The target is a kinase-like domain-containing protein from Rhizophagus clarus, and the sequence used here may be just one of its domains. The site is a largely helical surface that mixes aromatic, aliphatic and charged side chains. The starting design, a 79-residue minibinder, meets it with two helices and the long loop between them.

Target: MNSLAICYYWGKGTVKNLGKAFQWYQKAAENNYVDAMFILGVCYYLGNGTEKNLEKAVYWYQRAAEKNHINAMSILANCYENGEGIEKNLEKAFHWYQRAAEKDNKKAMNGLTKCYYNGEETEKDLEKAFYWHQKAAENGSVSSMQSLASLYHNGEGIEKDLEKAFNWYQKAAE

Starting binder: RRERIRALRERREELLLEFYRLFYAKLFDPDEIDPDDPDADPSDFGPNPNRPPDEKDEALDEISDTLTDLMVEEREAAQ

Backbone model:
């Protein structure tokens, strides 16, 4: 029996199968499968297979993040940043963005860049904003490549370097 | 904007069902359990401890990344 046949069998019917999937995720999360903790949080966030419940979504995101689930860290940081399902807390948002960025999560790198550039949860630090901007560009973020090229072109927060600006603009266009 | 929000919701449902199908297949080795068994329970089984990571693990990670992106896009579209 291959995985496609199993998926087709359990995937028939929308509402009933979504409810069954939720029950499996819940049981798997209770058995410490970290991917199940994350997706259970997503189910609560979206109201798929269960009634929408943002507080429970954040609870399961936090459980997964504490077990090093990288996407859970990024979503949890985003939830703290926006006060969604949990009281807004920019300091905790920064903490979780930092953890996820250290594990090469591009979305968290962009979150940290914003924090350091604006000085929101930490002292404004253009060098650190530039560092994380560069890391995001190196990990394939086209928007970061364009922004980094602009920073080199204008010498904002870094020594002006038109050759590096050109190279990053060229790479963003590829 | 409402058309984009509807499209995002349909895509997330497809991804959640795809995740379910792959996650179920990861939990139940097809050589060890009959998927038609009404008594099958994921708490009774775990992944084969000697099985190396495979395309299911990679696909689960990719779905997780996409769901994360879609959730952020959905919030922006609702503003």
């Amino acid at each position: 029996m291959n995985s496609l046949a199993i998926c087709y069998y359990w995937g028939k019917g929308t509402v009933k199968n979504l409810g069954k999937a939720f029950q499996w995720y819940q049981k798997a999360a209770e058995n410490n499968y970290v991917d199940a903790m994350f997706i259970l949080g997503v189910c609560y966030y979206l109201g798929n297979g269960t009634e929408k419940n943002l507080e429970k979504a954040v609870y399961w995101y936090q459980r997964a993040a504490e077990k090093n689930h990288i996407n859970a860290m990024s979503i949890l940081a985003n939830c703290y940043e926006n006060g969604e399902g949990i009281e807004k807390n920019l300091e905790k948002a920064f903490h979780w963005y930092q953890r996820a960025a250290e594990k090469d999560n591009k979305k968290a790198m962009n979150g940290l860049t914003k924090c350091y550039y604006n000085g929101e949860e930490t002292e404004k630090d253009l060098e650190k904003a530039f560092y994380w901007h560069q890391k995001a560009a190196e990990n394939g973020s086209v928007s970061s490549m364009q922004s980094l090229a602009s920073l080199y072109h204008n010498g904002e927060g870094i020594e002006k370097d038109l050759e590096k600006a050109f190279n990053w603009y060229q790479k963003a266009a590829e | 904007r409402r058309e984009r929000i509807r499209a995002l919701r349909e895509r997330r449902e497809e991804l959640l069902l795809e995740f379910y199908r792959l996650f179920y297949a990861k939990l139940f080795d097809p050589d060890e359990i009959d998927p038609d068994d009404p008594d099958a329970d994921p708490s009774d089984f775990g992944p084969n401890p000697n099985r190396p990571p495979d395309e299911k693990d990679e696909a689960l990670d990719e779905i997780s990344d996409t769901l994360t992106d879609l959730m952020v896009e959905e919030r922006e579209a609702a503003q």

No binder here has been made or tested; all structures and binding effects are predictions. Each variant is built on and compared with the template, the best design so far, and substitutions always refer to the binder.

Predicted binding, given F19H/D41T/D61S, stays level. H19 keeps the phenylalanine's packing on target Y25 and I39 and adds hydrogen bonds to Y25, but leaves target D35. T41 gives up a salt bridge to target K27, while S61 removes a negative charge near D35. These gains and losses may cancel, and the template is unchanged.

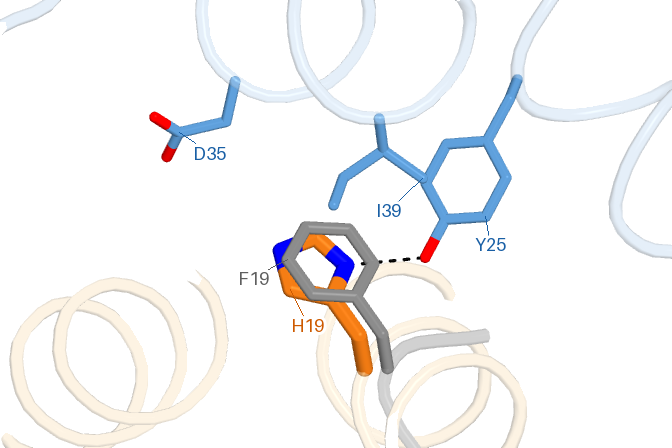
F19H beside target Y25, D35 and I39, with the old side chain gray, the new one orange and target residues blue. Dashes in these pictures mark polar contacts in a single prediction; the description keeps to bonds found in a majority of the models.

With E13Y/Y24V/S64D, the modelled binder grips the target about the same. Position 13 only grazes target N48 either way. The small V24 loses the tyrosine's packing on target I6, W10 and W24. D64 stays on target F38 and hydrogen-bonds to H69, perhaps compensating, though it sits near the like-charged D35. Nothing is carried forward.

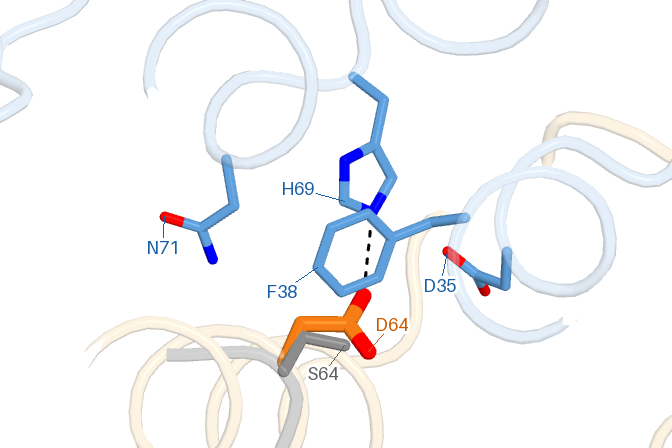
S64D with target D35, F38, H69 and N71.

With L16Y/K26L in place, the predictions suggest unchanged binding. Y16 keeps the leucine's contacts with target Y25, I39 and N48 and also reaches V42 in a shifted pose, so there seems to be room for a ring. Position 26 has no lasting contact before or after. The template stays.

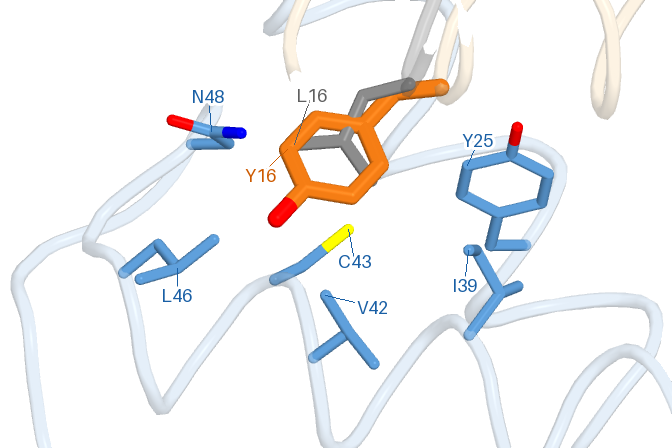
L16Y with target Y25, I39, V42, C43, L46 and N48.

Computed binding drops with Y24F/P35M/L67Y. In the template, binder Y24 rests on target I6, W10 and W24, P35 rests on target M1, and L67 skims target I39. The variant has no reliable docked structure, so contacts cannot show which substitution is costly.

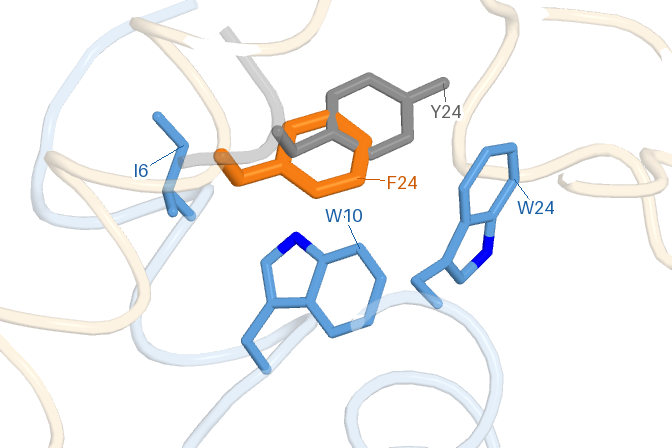
Y24F with target I6, W10 and W24.

With R21G/L60F, the binder is predicted to grip better. Binder R21 lies against target C7 and hydrogen-bonds to its backbone; glycine leaves only light contact there. Where L60 merely brushes target D35, F60 packs on both D35 and I39. The pose shifts, bringing binder L17 onto target G11. Less bulk on the first helix and more on the second may improve the seating, though their shares cannot be separated. This becomes the template.

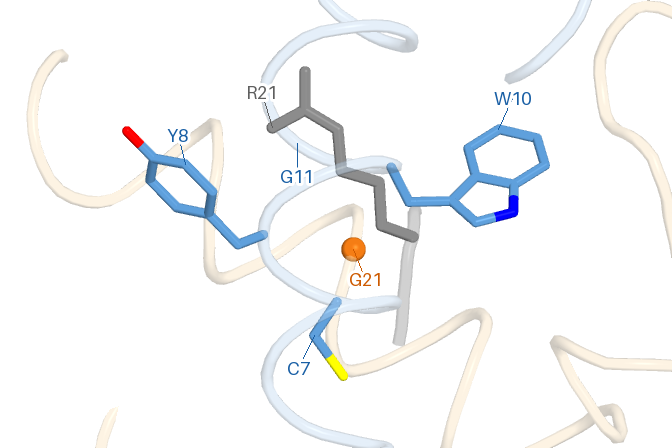
R21G with target C7, Y8, W10 and G11.

With Y20F/P42Q in place, the binder is expected to bind far worse. The template's Y20 nestles among target L18, Y25, I39 and C43 and hydrogen-bonds to N48, while its P42 rests on target W24. Losing the hydroxyl or the proline's rigidity could matter, but no dependable pose emerges to settle it.

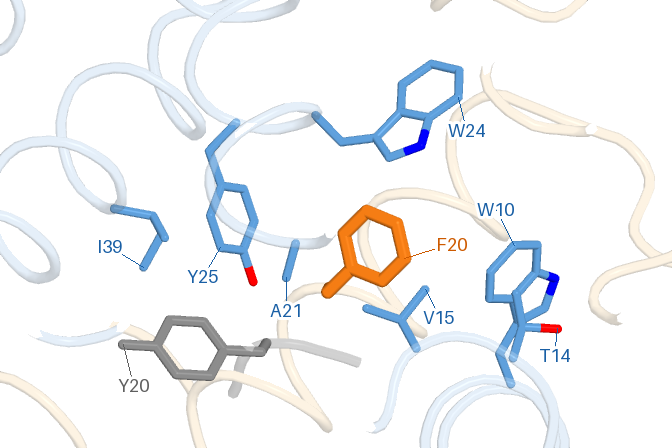
Y20F with target W10, T14, V15, A21, W24, Y25 and I39.

Predicted binding falls with Y20M/P42M. The binder shifts, and M20 lies on target W10, A21, W24 and Y25 without the tyrosine's hydrogen bond to N48. M42 extends from target W24 to K27 and A28, but binder F19 leaves target F38 and V42. The new packing apparently does not repay what is lost.

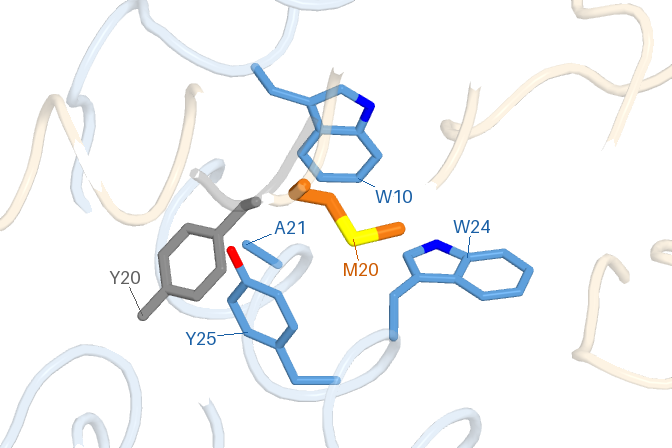
Y20M with target W10, A21, W24 and Y25, the old binder laid onto the new pose.

With Y20L/K56E, the modelled grip is far worse, and no convincing complex forms. Leucine has neither the flat ring nor the hydroxyl that binder Y20 presents around target Y25 and N48. K56E also reverses the charge of a residue lying against target S3, so the cause is unresolved.

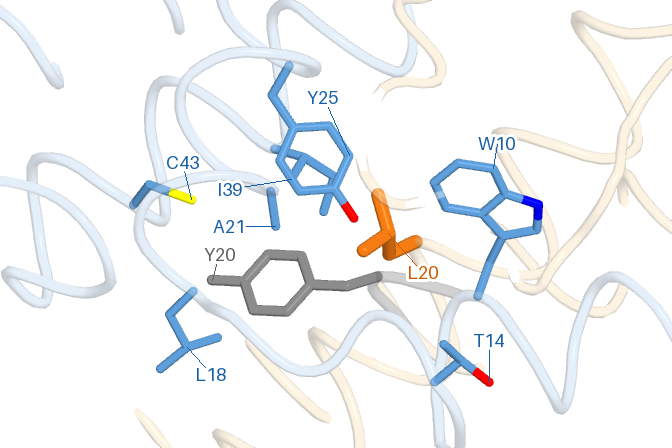
Y20L with target W10, T14, L18, A21, Y25, I39 and C43.

With D36E/S64A in place, the predictions point to weaker binding. E36 loses the aspartate's faint contacts with target Y9 and N17, while A64 packs on target F38, which the serine only grazes. The pose moves and binder F19 again leaves F38 and V42. These small local changes do not clearly explain the decline.

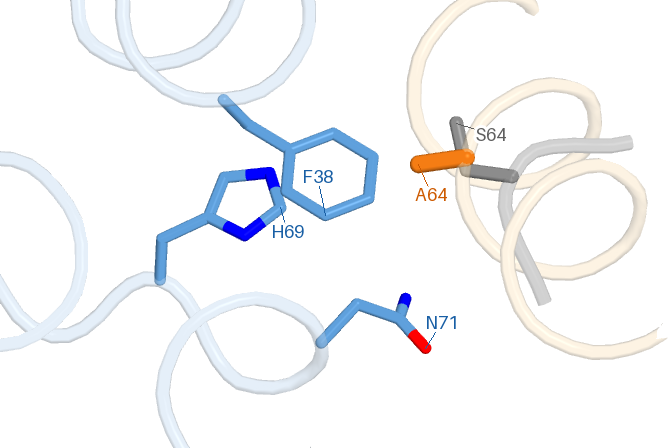
S64A with target F38, H69 and N71.

Computed binding, given G21R/L27A/P35I, drops. The restored R21 does not recover its hydrogen bond to target C7 in the shifted pose. A27 gives up the leucine's packing on target A28 and Y33, and I35 loses the proline's hold on target Y9 and W10. Thinner coverage of these aromatic rings is a plausible cause.

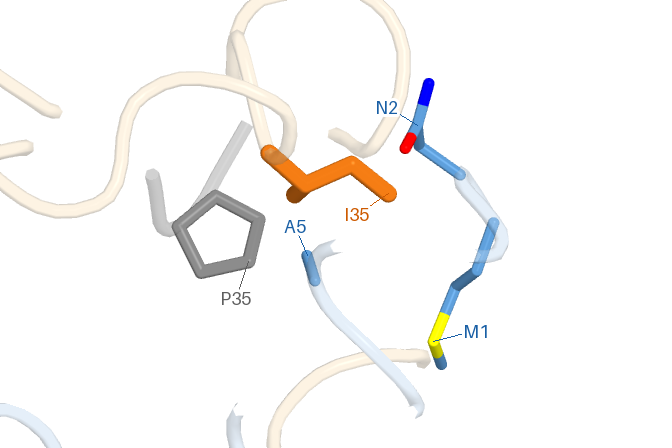
P35I with target M1, N2 and A5, the old binder laid onto the new pose.

With D36Q/T68Q, the predicted grip is far worse. Binder D36 lightly touches target Y9 and N17, and T68 packs on target N71 and I75. A long polar glutamine may suit the nonpolar I75 poorly, but without a trustworthy pose this remains a guess.

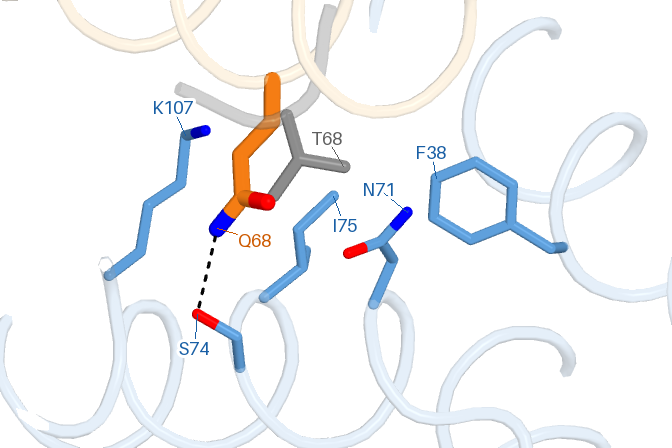
T68Q with target F38, N71, S74, I75 and K107.

With A25L/K56R in place, the binder is expected to bind far worse. Binder A25 just reaches target C7, and K56 lies on target S3. Both substitutions add bulk and might crowd the target's first helix, although the variant yields no reliable structure to check.

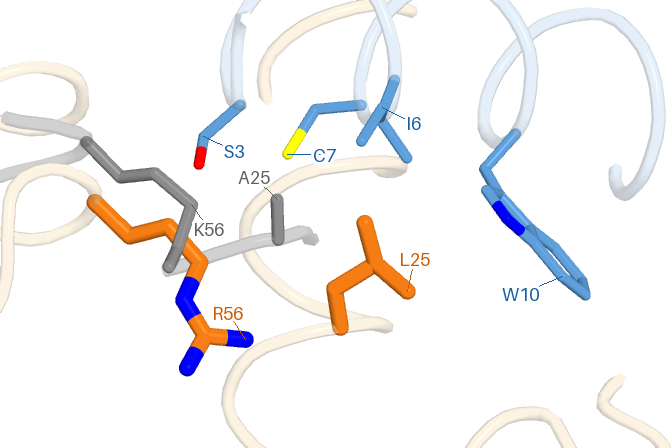
A25L and K56R with target S3, I6, C7 and W10.

Predicted binding rises with Y24M/P42Q/T68I. M24 preserves the tyrosine's packing on target W10 and W24, while Q42 leaves W24 and only brushes target K27. I68 keeps the threonine's contacts with target N71 and I75 and adds F38 and K107. Isoleucine, branched like threonine but wholly nonpolar, plausibly fills this patch better, though it is not tried alone. The pose also shifts, setting binder Y20 against target W10, A21 and Y25. All three substitutions enter the template.

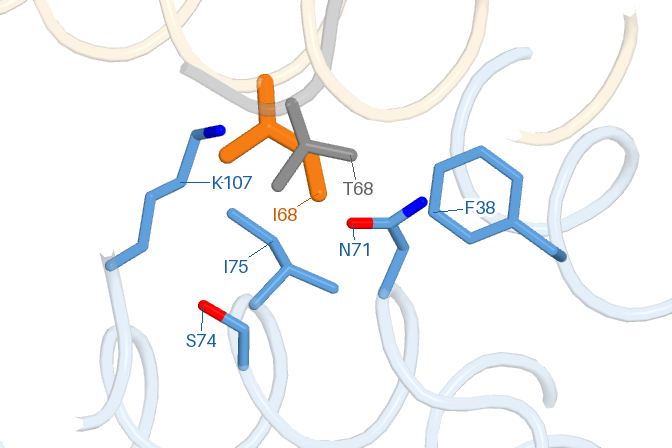
T68I with target F38, N71, S74, I75 and K107.

With Y20F/P35I, the modelled binder grips far worse. F20 keeps the tyrosine's packing and adds target W24, while I35 stays on target W10 and gains a backbone hydrogen bond to W24. Binder D61 loses its backbone bond to target N71, but the contacts hardly explain so large a fall. This template's Y20 has no hydrogen bond to target N48, so that bond cannot be the reason here.

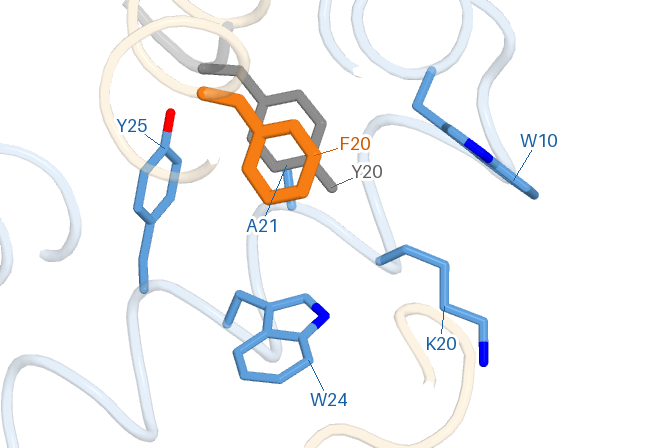
Y20F with target W10, K20, A21, W24 and Y25.

With L16M/P49Y in place, the predictions indicate better binding. L16 now only skims its neighbors, whereas the longer, flexible M16 packs on target I39, V42 and N48. Y49 trades the proline's contact with target Y33 for A28 and N31, and binder F23 takes up Y33. Either improved fit could contribute, and both substitutions are kept.

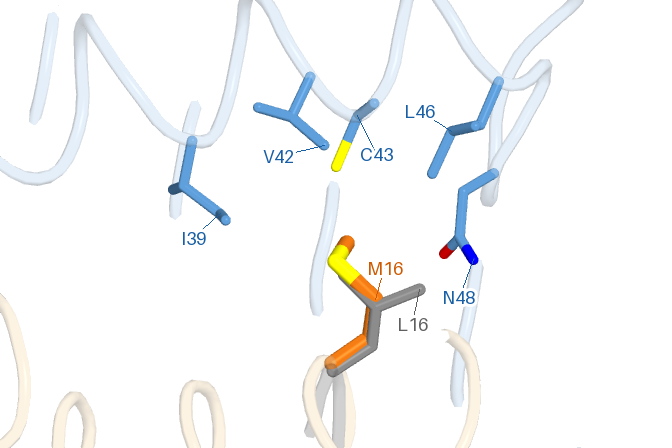
L16M with target I39, V42, C43, L46 and N48.

This last template, L16M/R21G/Y24M/P42Q/P49Y/L60F/T68I relative to the start, is the best design overall. It is predicted to bind far better than the starting design, with a confidently modelled interface.

Final binder: RRERIRALRERREELMLEFYGLFMAKLFDPDEIDPDDPDADQSDFGPNYNRPPDEKDEAFDEISDTLIDLMVEEREAAQ

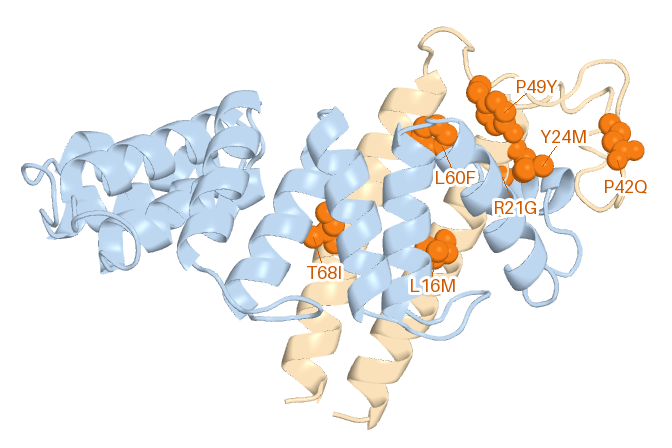
The whole final complex, with the target pale blue, the binder pale orange and side chains that differ from the start as orange spheres.

The predictions favor broad nonpolar coverage of this target. On the binder's first helix, that means aromatic F19, Y20 and F23 around target Y25, flexible methionines at 16 and 24 against target I39/V42 and W10/W24 respectively, and L27 on target Y33. In the loop, P35 covers target Y9 and W10, and Y49 reaches target A28 and N31. On the second helix, bulky F60 rests on target D35, and I68 fills the patch by target F38 and I75. Complementary charges complete the interface: binder D41 with target K27, binder D65 and D69 with target K107, and binder R75 with target E84.

The predictions disfavor variants that replace binder Y20 or P35, enlarge the small residues at 21 and 25, alter D36 or K56, or put glutamine at 68. Because every substitution comes with others, these preferences describe combinations rather than isolated effects.